# Designing a Helical Binder for the Basic, Greasy Face of an HNH Nuclease Domain Protein

The target is an HNH nuclease domain-containing protein from a viral metagenome, and the sequence below may be only one domain of it. The face considered here poses a mixed chemical problem. Lysines and arginines crowd it, which invites acidic partners, but a lone glutamate sits among them and asks for the opposite charge. Between the charges lie leucines, an isoleucine and cysteines, which want greasy neighbors. A binder has to satisfy both kinds of surface at once.

The binder is a 74-residue minibinder: three helices and a short acidic tail. Every structure and every ranking here was calculated by a model judging predicted interfaces; nothing was measured in a laboratory.

Target sequence: MCIHLYNMNKKIYLDKEKIQRKSVKHWDYKDFLLDKNNHIRIINQLFLGQPFNGDNTTKQELRNKINSYKQQDIKKGKNLNGLISYDELLEKIVISKLKCYYCRKNMLLLYENNREGEQWTLDRVDNNCGHNKENVVIACLKCNLERRCINNDKFLFTKQMRLIKKN

Starting binder sequence: SFEIEMAIQYIIYLIEQLANAKTKEEKEEIKRQLQVALIELRELMEEAGMPEEAEEVLFEFWLDIADADDDIDY

Modelled complex:
Amino acid sequence: MCIHLYNMNKKIYLDKEKIQRKSVKHWDYKDFLLDKNNHIRIINQLFLGQPFNGDNTTKQELRNKINSYKQQDIKKGKNLNGLISYDELLEKIVISKLKCYYCRKNMLLLYENNREGEQWTLDRVDNNCGHNKENVVIACLKCNLERRCINNDKFLFTKQMRLIKKN
Amino acid sequence: SFEIEMAIQYIIYLIEQLANAKTKEEKEEIKRQLQVALIELRELMEEAGMPEEAEEVLFEFWLDIADADDDIDY
């Protein structure tokens, strides 16, 4: 066995055993917040301003993720004037119904693993612009990464054709 | 199977080359080769009856590619 293949096979197996990376969440109401069956209710209540147990934690997680996108835009030298606001994000997530823009599968609003593939993300349609309201769609991490790594000009169409072929 | 293992090893090699690339032109060529190699791996695994495993492996490679190239963000 080639030493590179052995080492990478070991890394792949170790990554599967380490599904829960070092991103431990310390939340009140964690069982409620991580239950995917609650996520539509949670985002609707946030959008409507209705208080619930865990609402401050959820708000903070969303603001932290927006700030992460802001830092990415700063690092890449993007104009910050159009950066999506918290309220604009809430509206987009509600309208999406937590369905990925590309694959239409359900996404997670809240998740324990920072590299969770079903998490929602802001996918920039025009890579020359930042995470502006009019430049992003809500997509799962898997589709976001696939689009960026494959760089397919017709990614949405190709993705839908693959889903039909599986059926 | 042997073809799947060789395809995986080739992708690992390309990711190492991407991490070491010094110019934009080198990175773009390596990323083009990675696109082809990832499609080929997916097809091999689907033909072997492992479509769900293929998507898991491809996702792990997409994460590795994003780690190797600072220009890819998510």

In the starting model, the binder's F59, on helix 3, lay against the target's G117, L141, K142 and L145. Its neighbor W62 covered the target's L145, E146 and C149, and L63 touched R115 and L145. On helix 2, the binder's R42 paired with the target's E146 despite having R162 close by, while Q35 reached I150. Binder acids answered the basic residues: E46 and E55 paired with R162, D67 with R115, D71 with K76, and D73 with R124. Y74, at the tail's end, rested on L141 and L145.

Each variant below was built on the running best, meaning the best-ranked design up to that point.

## K27R and W62T

These two swaps brought a predicted gain, and both were carried forward. K27, on helix 2, had no lasting contact with the target, and neither did R27, which keeps the positive charge. On helix 3, T62 still touched the target's L145 and C149 but gave up W62's contact with E146. Elsewhere, the binder's L38 now met I150. A smaller side chain may suit position 62, though the pairing leaves the credit shared.

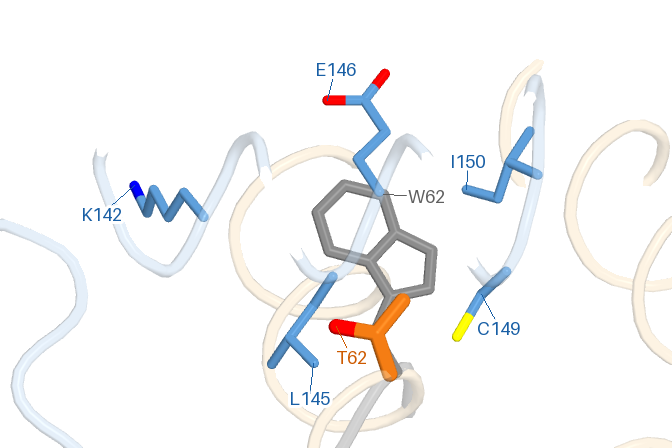
Close-up of W62T with the target's K142, L145, E146, C149 and I150; the old side chain is gray, the new one orange and the target's residues blue. In every panel, a dashed line is a polar contact in that particular model; the text follows the consensus of the predictions, so the two can differ.

## R42Q and D67A

This variant ranked worse, so the running best kept R42 and D67. The binder's R42 had held a salt bridge to the target's E146, while uncharged Q42 only grazed R162. On helix 3, D67 had paired with the target's R21 and R115, and A67 made no lasting contact. The likely reason is lost charge pairing, since neither replacement carries a charge. The two losses came together and can't be weighed separately.

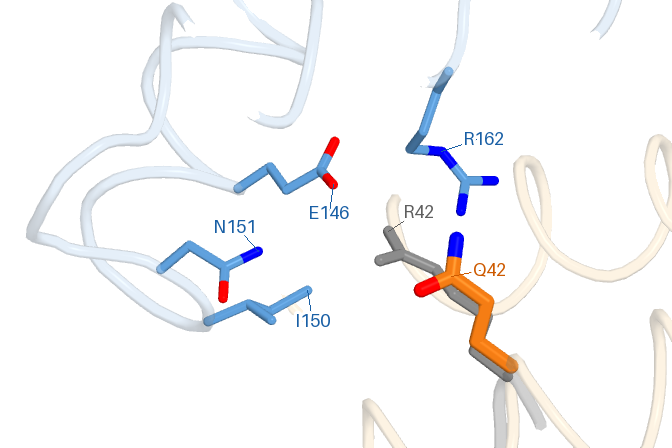
Close-up of R42Q with the target's E146, I150, N151 and R162.

## E5D and F59Y

The predicted loss was large, and neither swap was kept. The binder's E5, on helix 1, had rested on the target's L5, and F59 had sat against G117, L141, K142 and L145. With D5 and Y59 in place, the model could no longer settle on a reliable placement, so there were no new contacts to read. Tyrosine's added hydroxyl may fit poorly beside leucines, but E5D changed at the same time.

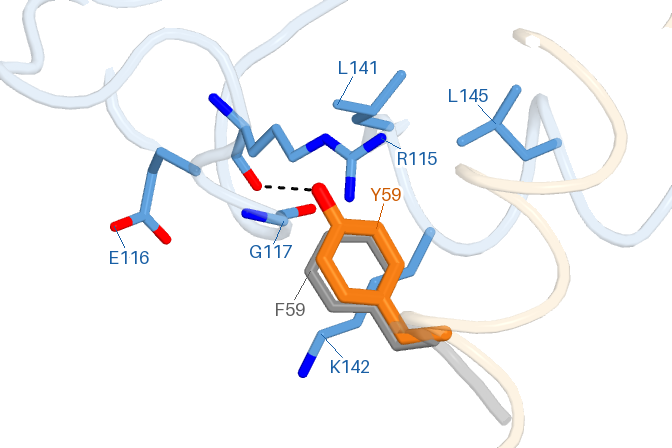
Close-up of F59Y with the target's R115, E116, G117, L141, K142 and L145.

## F61L and T62K

Ranked against the running best, this pair came out worse and was dropped. The binder's F61 had touched the target's Y6, a contact L61 did not keep. Next door, K62 held on to L145 but lost C149. The predicted pose also moved, costing the R42 salt bridge to E146 and L38's contact with I150. A longer, positively charged side chain at 62 may be a poor match for a target already rich in positive charge, though F61L could share the blame.

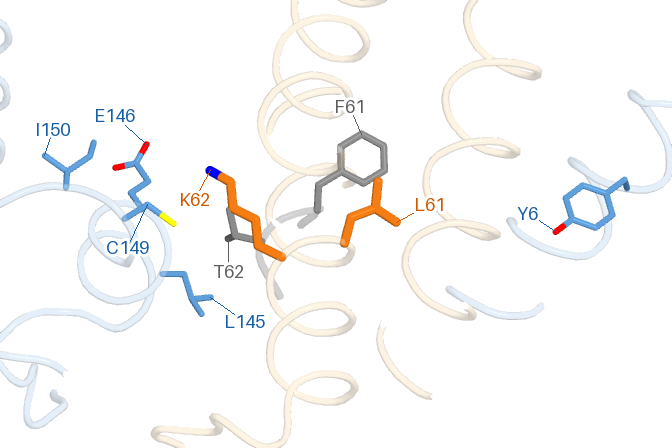
Close-up of T62K and F61L with the target's Y6, L145, E146, C149 and I150.

## R42E and E60D

A large predicted loss followed, and the running best stood. On paper the new contacts looked attractive: the binder's E42 paired with the target's K159 and R162, and D60, on helix 3, kept its salt bridge to K10 while adding one to R115. Against that, R42's bridge to E146 was gone, as were the contacts that L38 and L58 had made with I150. Reversing the charge at 42 removed the partner for E146, which may have hurt, but the contacts don't account for so large a drop.

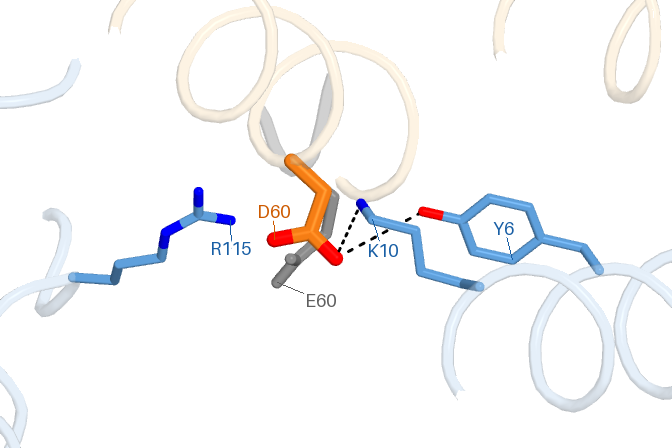
Close-up of E60D with the target's Y6, K10 and R115.

## L58I

Made alone, this swap gave a predicted gain and joined the running best. The contacts don't explain why. The binder's L58, on helix 3, had rested on the target's I150, whereas I58 merely brushed it. Over on helix 1, I4 lost its contact with C2, and I15 and E16 lost theirs with Y13. Leucine and isoleucine are equally greasy and differ only in branching, so a subtle matter of shape is possible, but that remains a guess.

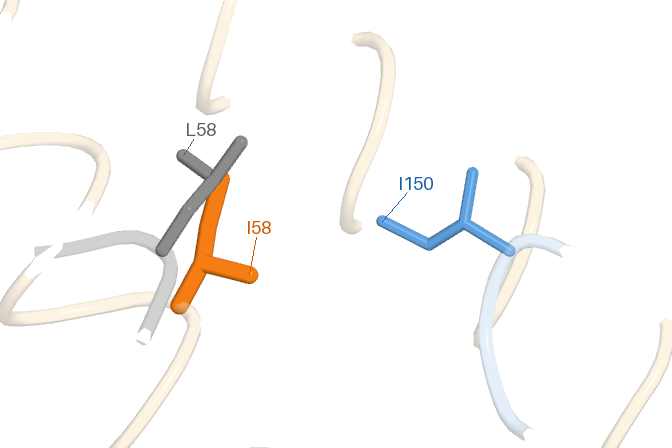
Close-up of L58I with the target's I150.

## Q9F and D64N

The pair ranked better, and both swaps were carried forward. Neither new side chain made a strong contact: the binder's F9, on helix 1, had none that lasted, and N64, on helix 3, only skimmed the target's R115, where D64 had formed a salt bridge as well as a hydrogen bond to Y13. The pose shifted, however. The binder's I8 came to rest on L5, I72 on R148, and the backbone of D71 hydrogen-bonded to K76, while the salt bridges from D70 to K75 and from D71 to K76 were lost. The new greasy contacts may have helped, but the gain can't be assigned to either swap.

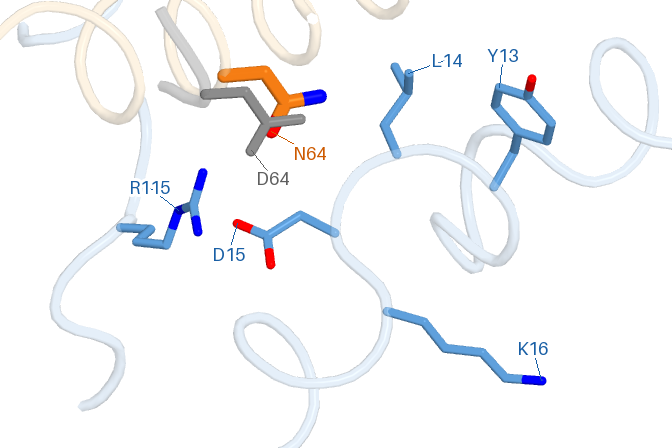
Close-up of D64N with the target's Y13, L14, D15, K16 and R115.

## E5R and A66T

Here came a predicted loss, and E5 and A66 stayed. The binder's E5 had been resting on the target's C2; R5 had only a glancing contact with L5. On helix 3, position 66 hardly changed, with both A66 and T66 just grazing L145. As the pose moved, D73 lost its salt bridge to K76, although E55 gained one to K105. Adding positive charge against a largely basic target is a plausible cause, not an isolated one.

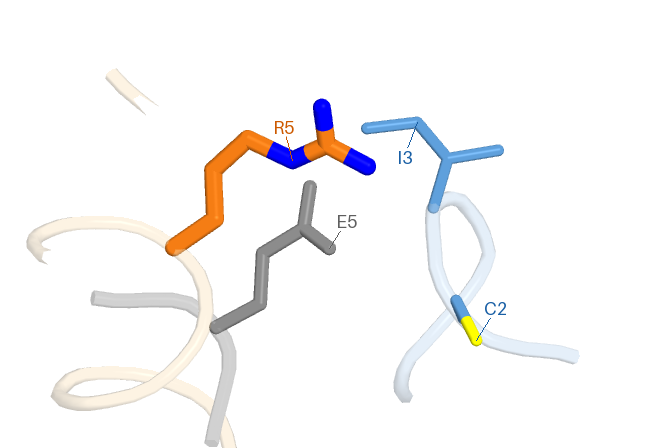
Close-up of E5R with the target's C2 and I3.

## F59I and I72Q

This double swap ranked far worse and was not kept. The binder's F59 had touched the target's G117, L141, K142 and L145, and I72, in the tail, had rested on R148. Neither I59 nor Q72 could be placed reliably in the new model. Isoleucine is greasy but smaller than phenylalanine and has no aromatic ring, which may matter at 59. I72Q, which puts a polar group where a greasy one had been, might have added to the damage.

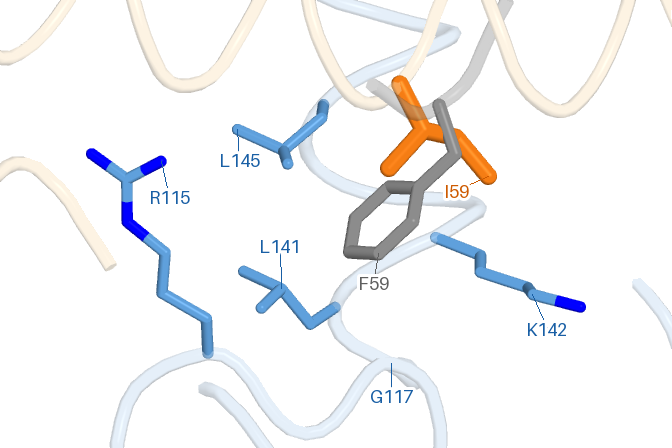
Close-up of F59I with the target's R115, G117, L141, K142 and L145.

## E5Q and D73T

The predicted ranking hardly moved, so the running best was left as it was. The binder's E5 lost its contact with the target's C2 when it became Q5. In the tail, D73 had paired with K76, R124 and R148 and touched Q72. T73 lost those salt bridges but made a hydrogen bond to R124, and the backbone at 73 kept its hydrogen bond to R148. Those hydrogen bonds may have softened the loss of charge, though an offsetting effect from E5Q can't be excluded.

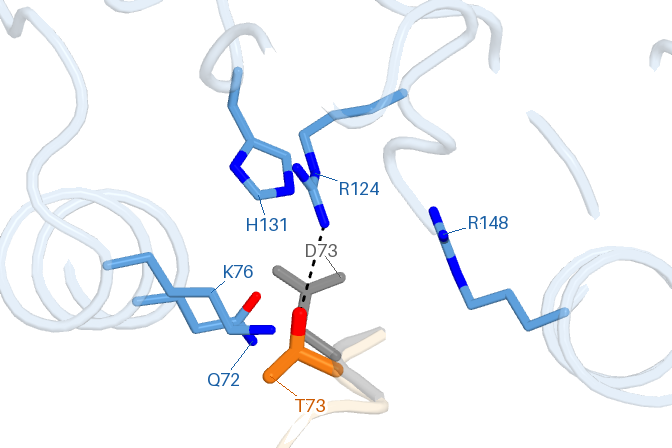
Close-up of D73T with the target's Q72, K76, R124, H131 and R148.

## E5K and Y74S

Together these swaps ranked worse, and neither was adopted. The binder's K5 had no lasting contact, where E5 had met the target's C2. At the end of the tail, Y74 had rested on L141 and L145, while the small, polar S74 only skimmed Y69, Q72, T121 and L141. Losing a large aromatic surface beside two leucines is a reasonable explanation, but the added positive charge at 5 may have contributed.

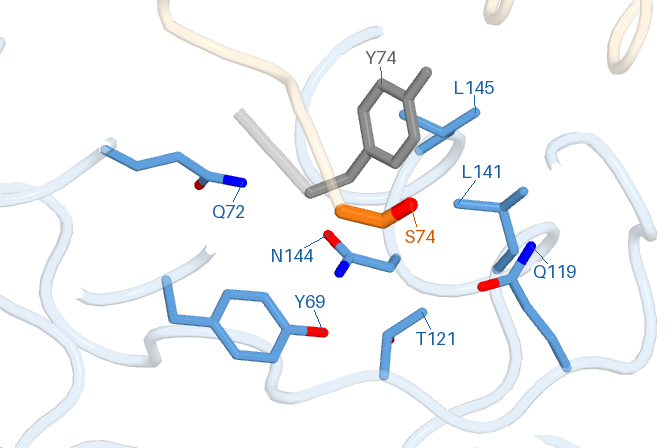
Close-up of Y74S with the target's Y69, Q72, Q119, T121, L141, N144 and L145.

## R42E and F59N

A large predicted loss again left the running best unchanged. The binder's R42 had bridged to the target's E146 and lain against R162, and F59 had covered G117, L141, K142 and L145. With E42 and N59, the model gave no dependable placement for either residue. Asparagine is small and polar, a poor substitute for a greasy ring beside leucines, but the charge reversal at 42 came with it.

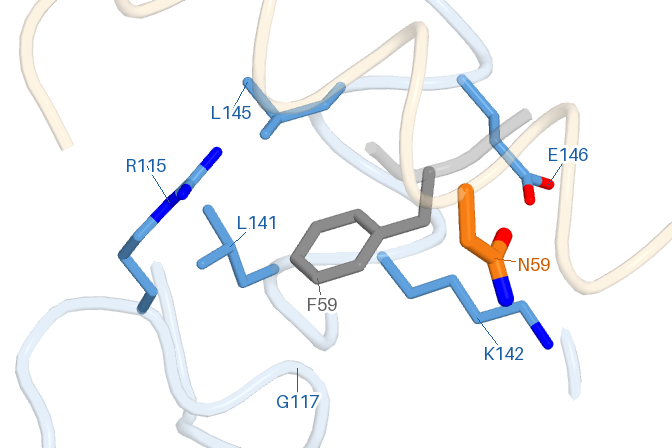
Close-up of F59N with the target's R115, G117, L141, K142, L145 and E146.

## F59E

This single swap ranked far worse and was set aside. Nothing else changed, so the large predicted loss belongs to position 59 itself. The binder's F59 had contacted the target's G117, L141, K142 and L145; E59 left the model without a trustworthy placement. A charged side chain is probably ill suited to the leucines here, and the nearby K142 evidently did not make up for it.

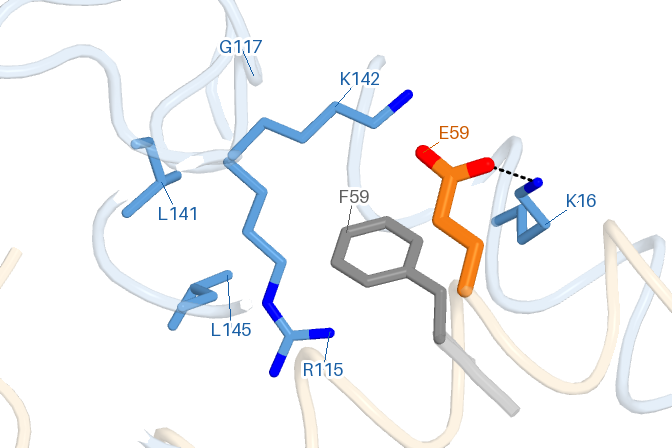
Close-up of F59E with the target's K16, R115, G117, L141, K142 and L145.

## F59L

Another swap made alone, this one also carried a large predicted loss, and F59 stayed. The binder's L59 kept its contacts with the target's G117 and K142 but lost L141 and L145. The pose shifted, and new polar contacts appeared, including a salt bridge from E60 to R115 and a hydrogen bond from N64 to the same arginine. They did not rescue the ranking. Leucine is greasy too, so the likely shortfall is the size and aromatic surface of phenylalanine.

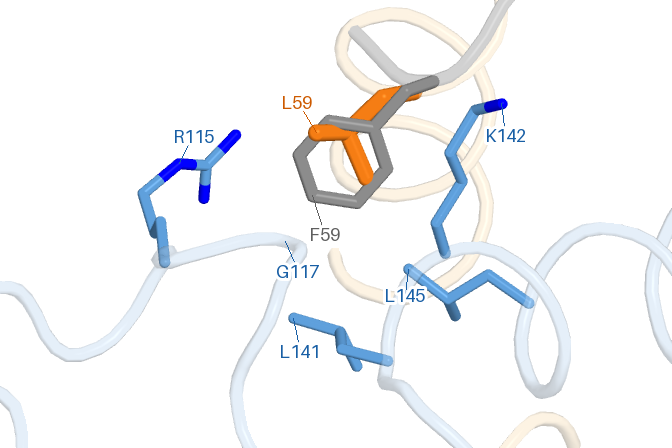
Close-up of F59L with the target's R115, G117, L141, K142 and L145.

## F9E and T62M

The pair ranked worse, and the running best kept F9 and T62. The binder's position 9 had no lasting contact with the target before or after. M62 actually touched more than T62 had, adding E146 and I150 to L145 and C149. Meanwhile the pose moved, and I8 lost its contact with L5. More contact at 62 did not mean a better prediction. The longer side chain may fit less well, but F9E clouds the comparison.

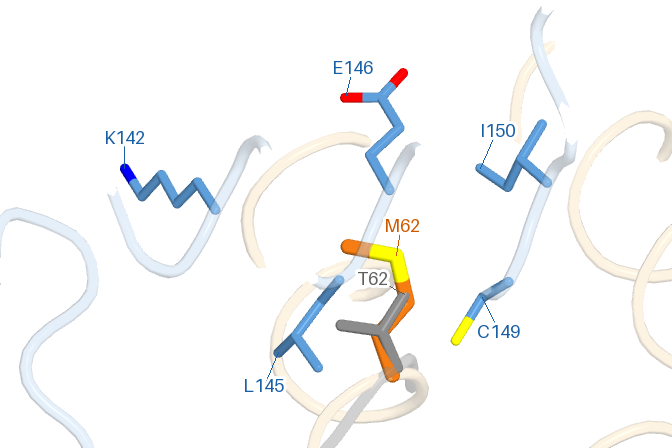
Close-up of T62M with the target's K142, L145, E146, C149 and I150.

## The best-ranked design

The best design overall was the one reached with Q9F and D64N. It carries five changes from the start: K27R, W62T, L58I, Q9F and D64N. It ranked far better than the starting design, and its predicted interface was a confident one.

Final binder sequence: SFEIEMAIFYIIYLIEQLANAKTKEEREEIKRQLQVALIELRELMEEAGMPEEAEEVIFEFTLNIADADDDIDY

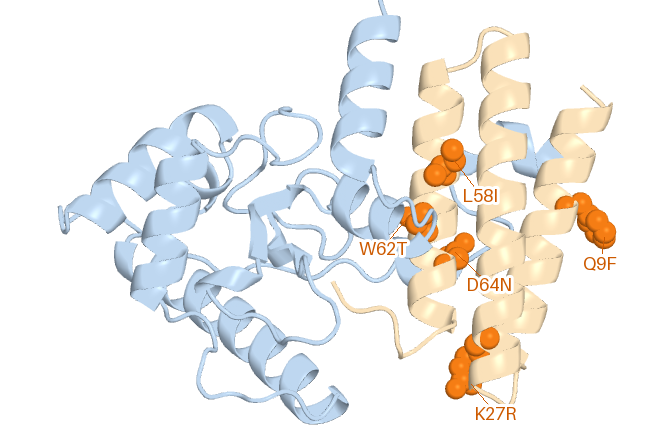
The whole final complex, with the target in pale blue, the binder in pale orange and the side chains that differ from the start shown as orange spheres.

## What this target wants from a binder

The predictions favor one greasy aromatic anchor above all: phenylalanine at binder position 59, against the target's G117, L141, K142 and L145. Glutamate and leucine each failed badly there on their own, and tyrosine, isoleucine and asparagine did so in pairs. Polar, charged or smaller greasy side chains are best avoided.

At 42, the predictions favor arginine, which pairs with the target's E146. Both glutamine and glutamate ranked worse, though always alongside another swap. Around it, acids suit the basic residues: E46 and E55 face R162, and D67 faces R115. E46 and E55 were never tested by substitution, and D67A was tried only with R42Q. Not every acid appears essential, since D73T came out level when paired with E5Q, and D64N was part of a gain.

At 62, small threonine is favored over tryptophan, lysine or methionine, but every comparison included a second change. Isoleucine at 58 has cleaner support, having been tested alone, even though its contacts don't show why. At 5, positive charge is best avoided: arginine and lysine both appeared in variants that ranked worse. At 74, a large aromatic against L141 and L145 looks preferable to serine, with the same caution about paired swaps.

The broader lesson is to fill the leucine-rich patch with a true aromatic, match charges one by one, and not mistake a longer list of contacts for a better predicted binder.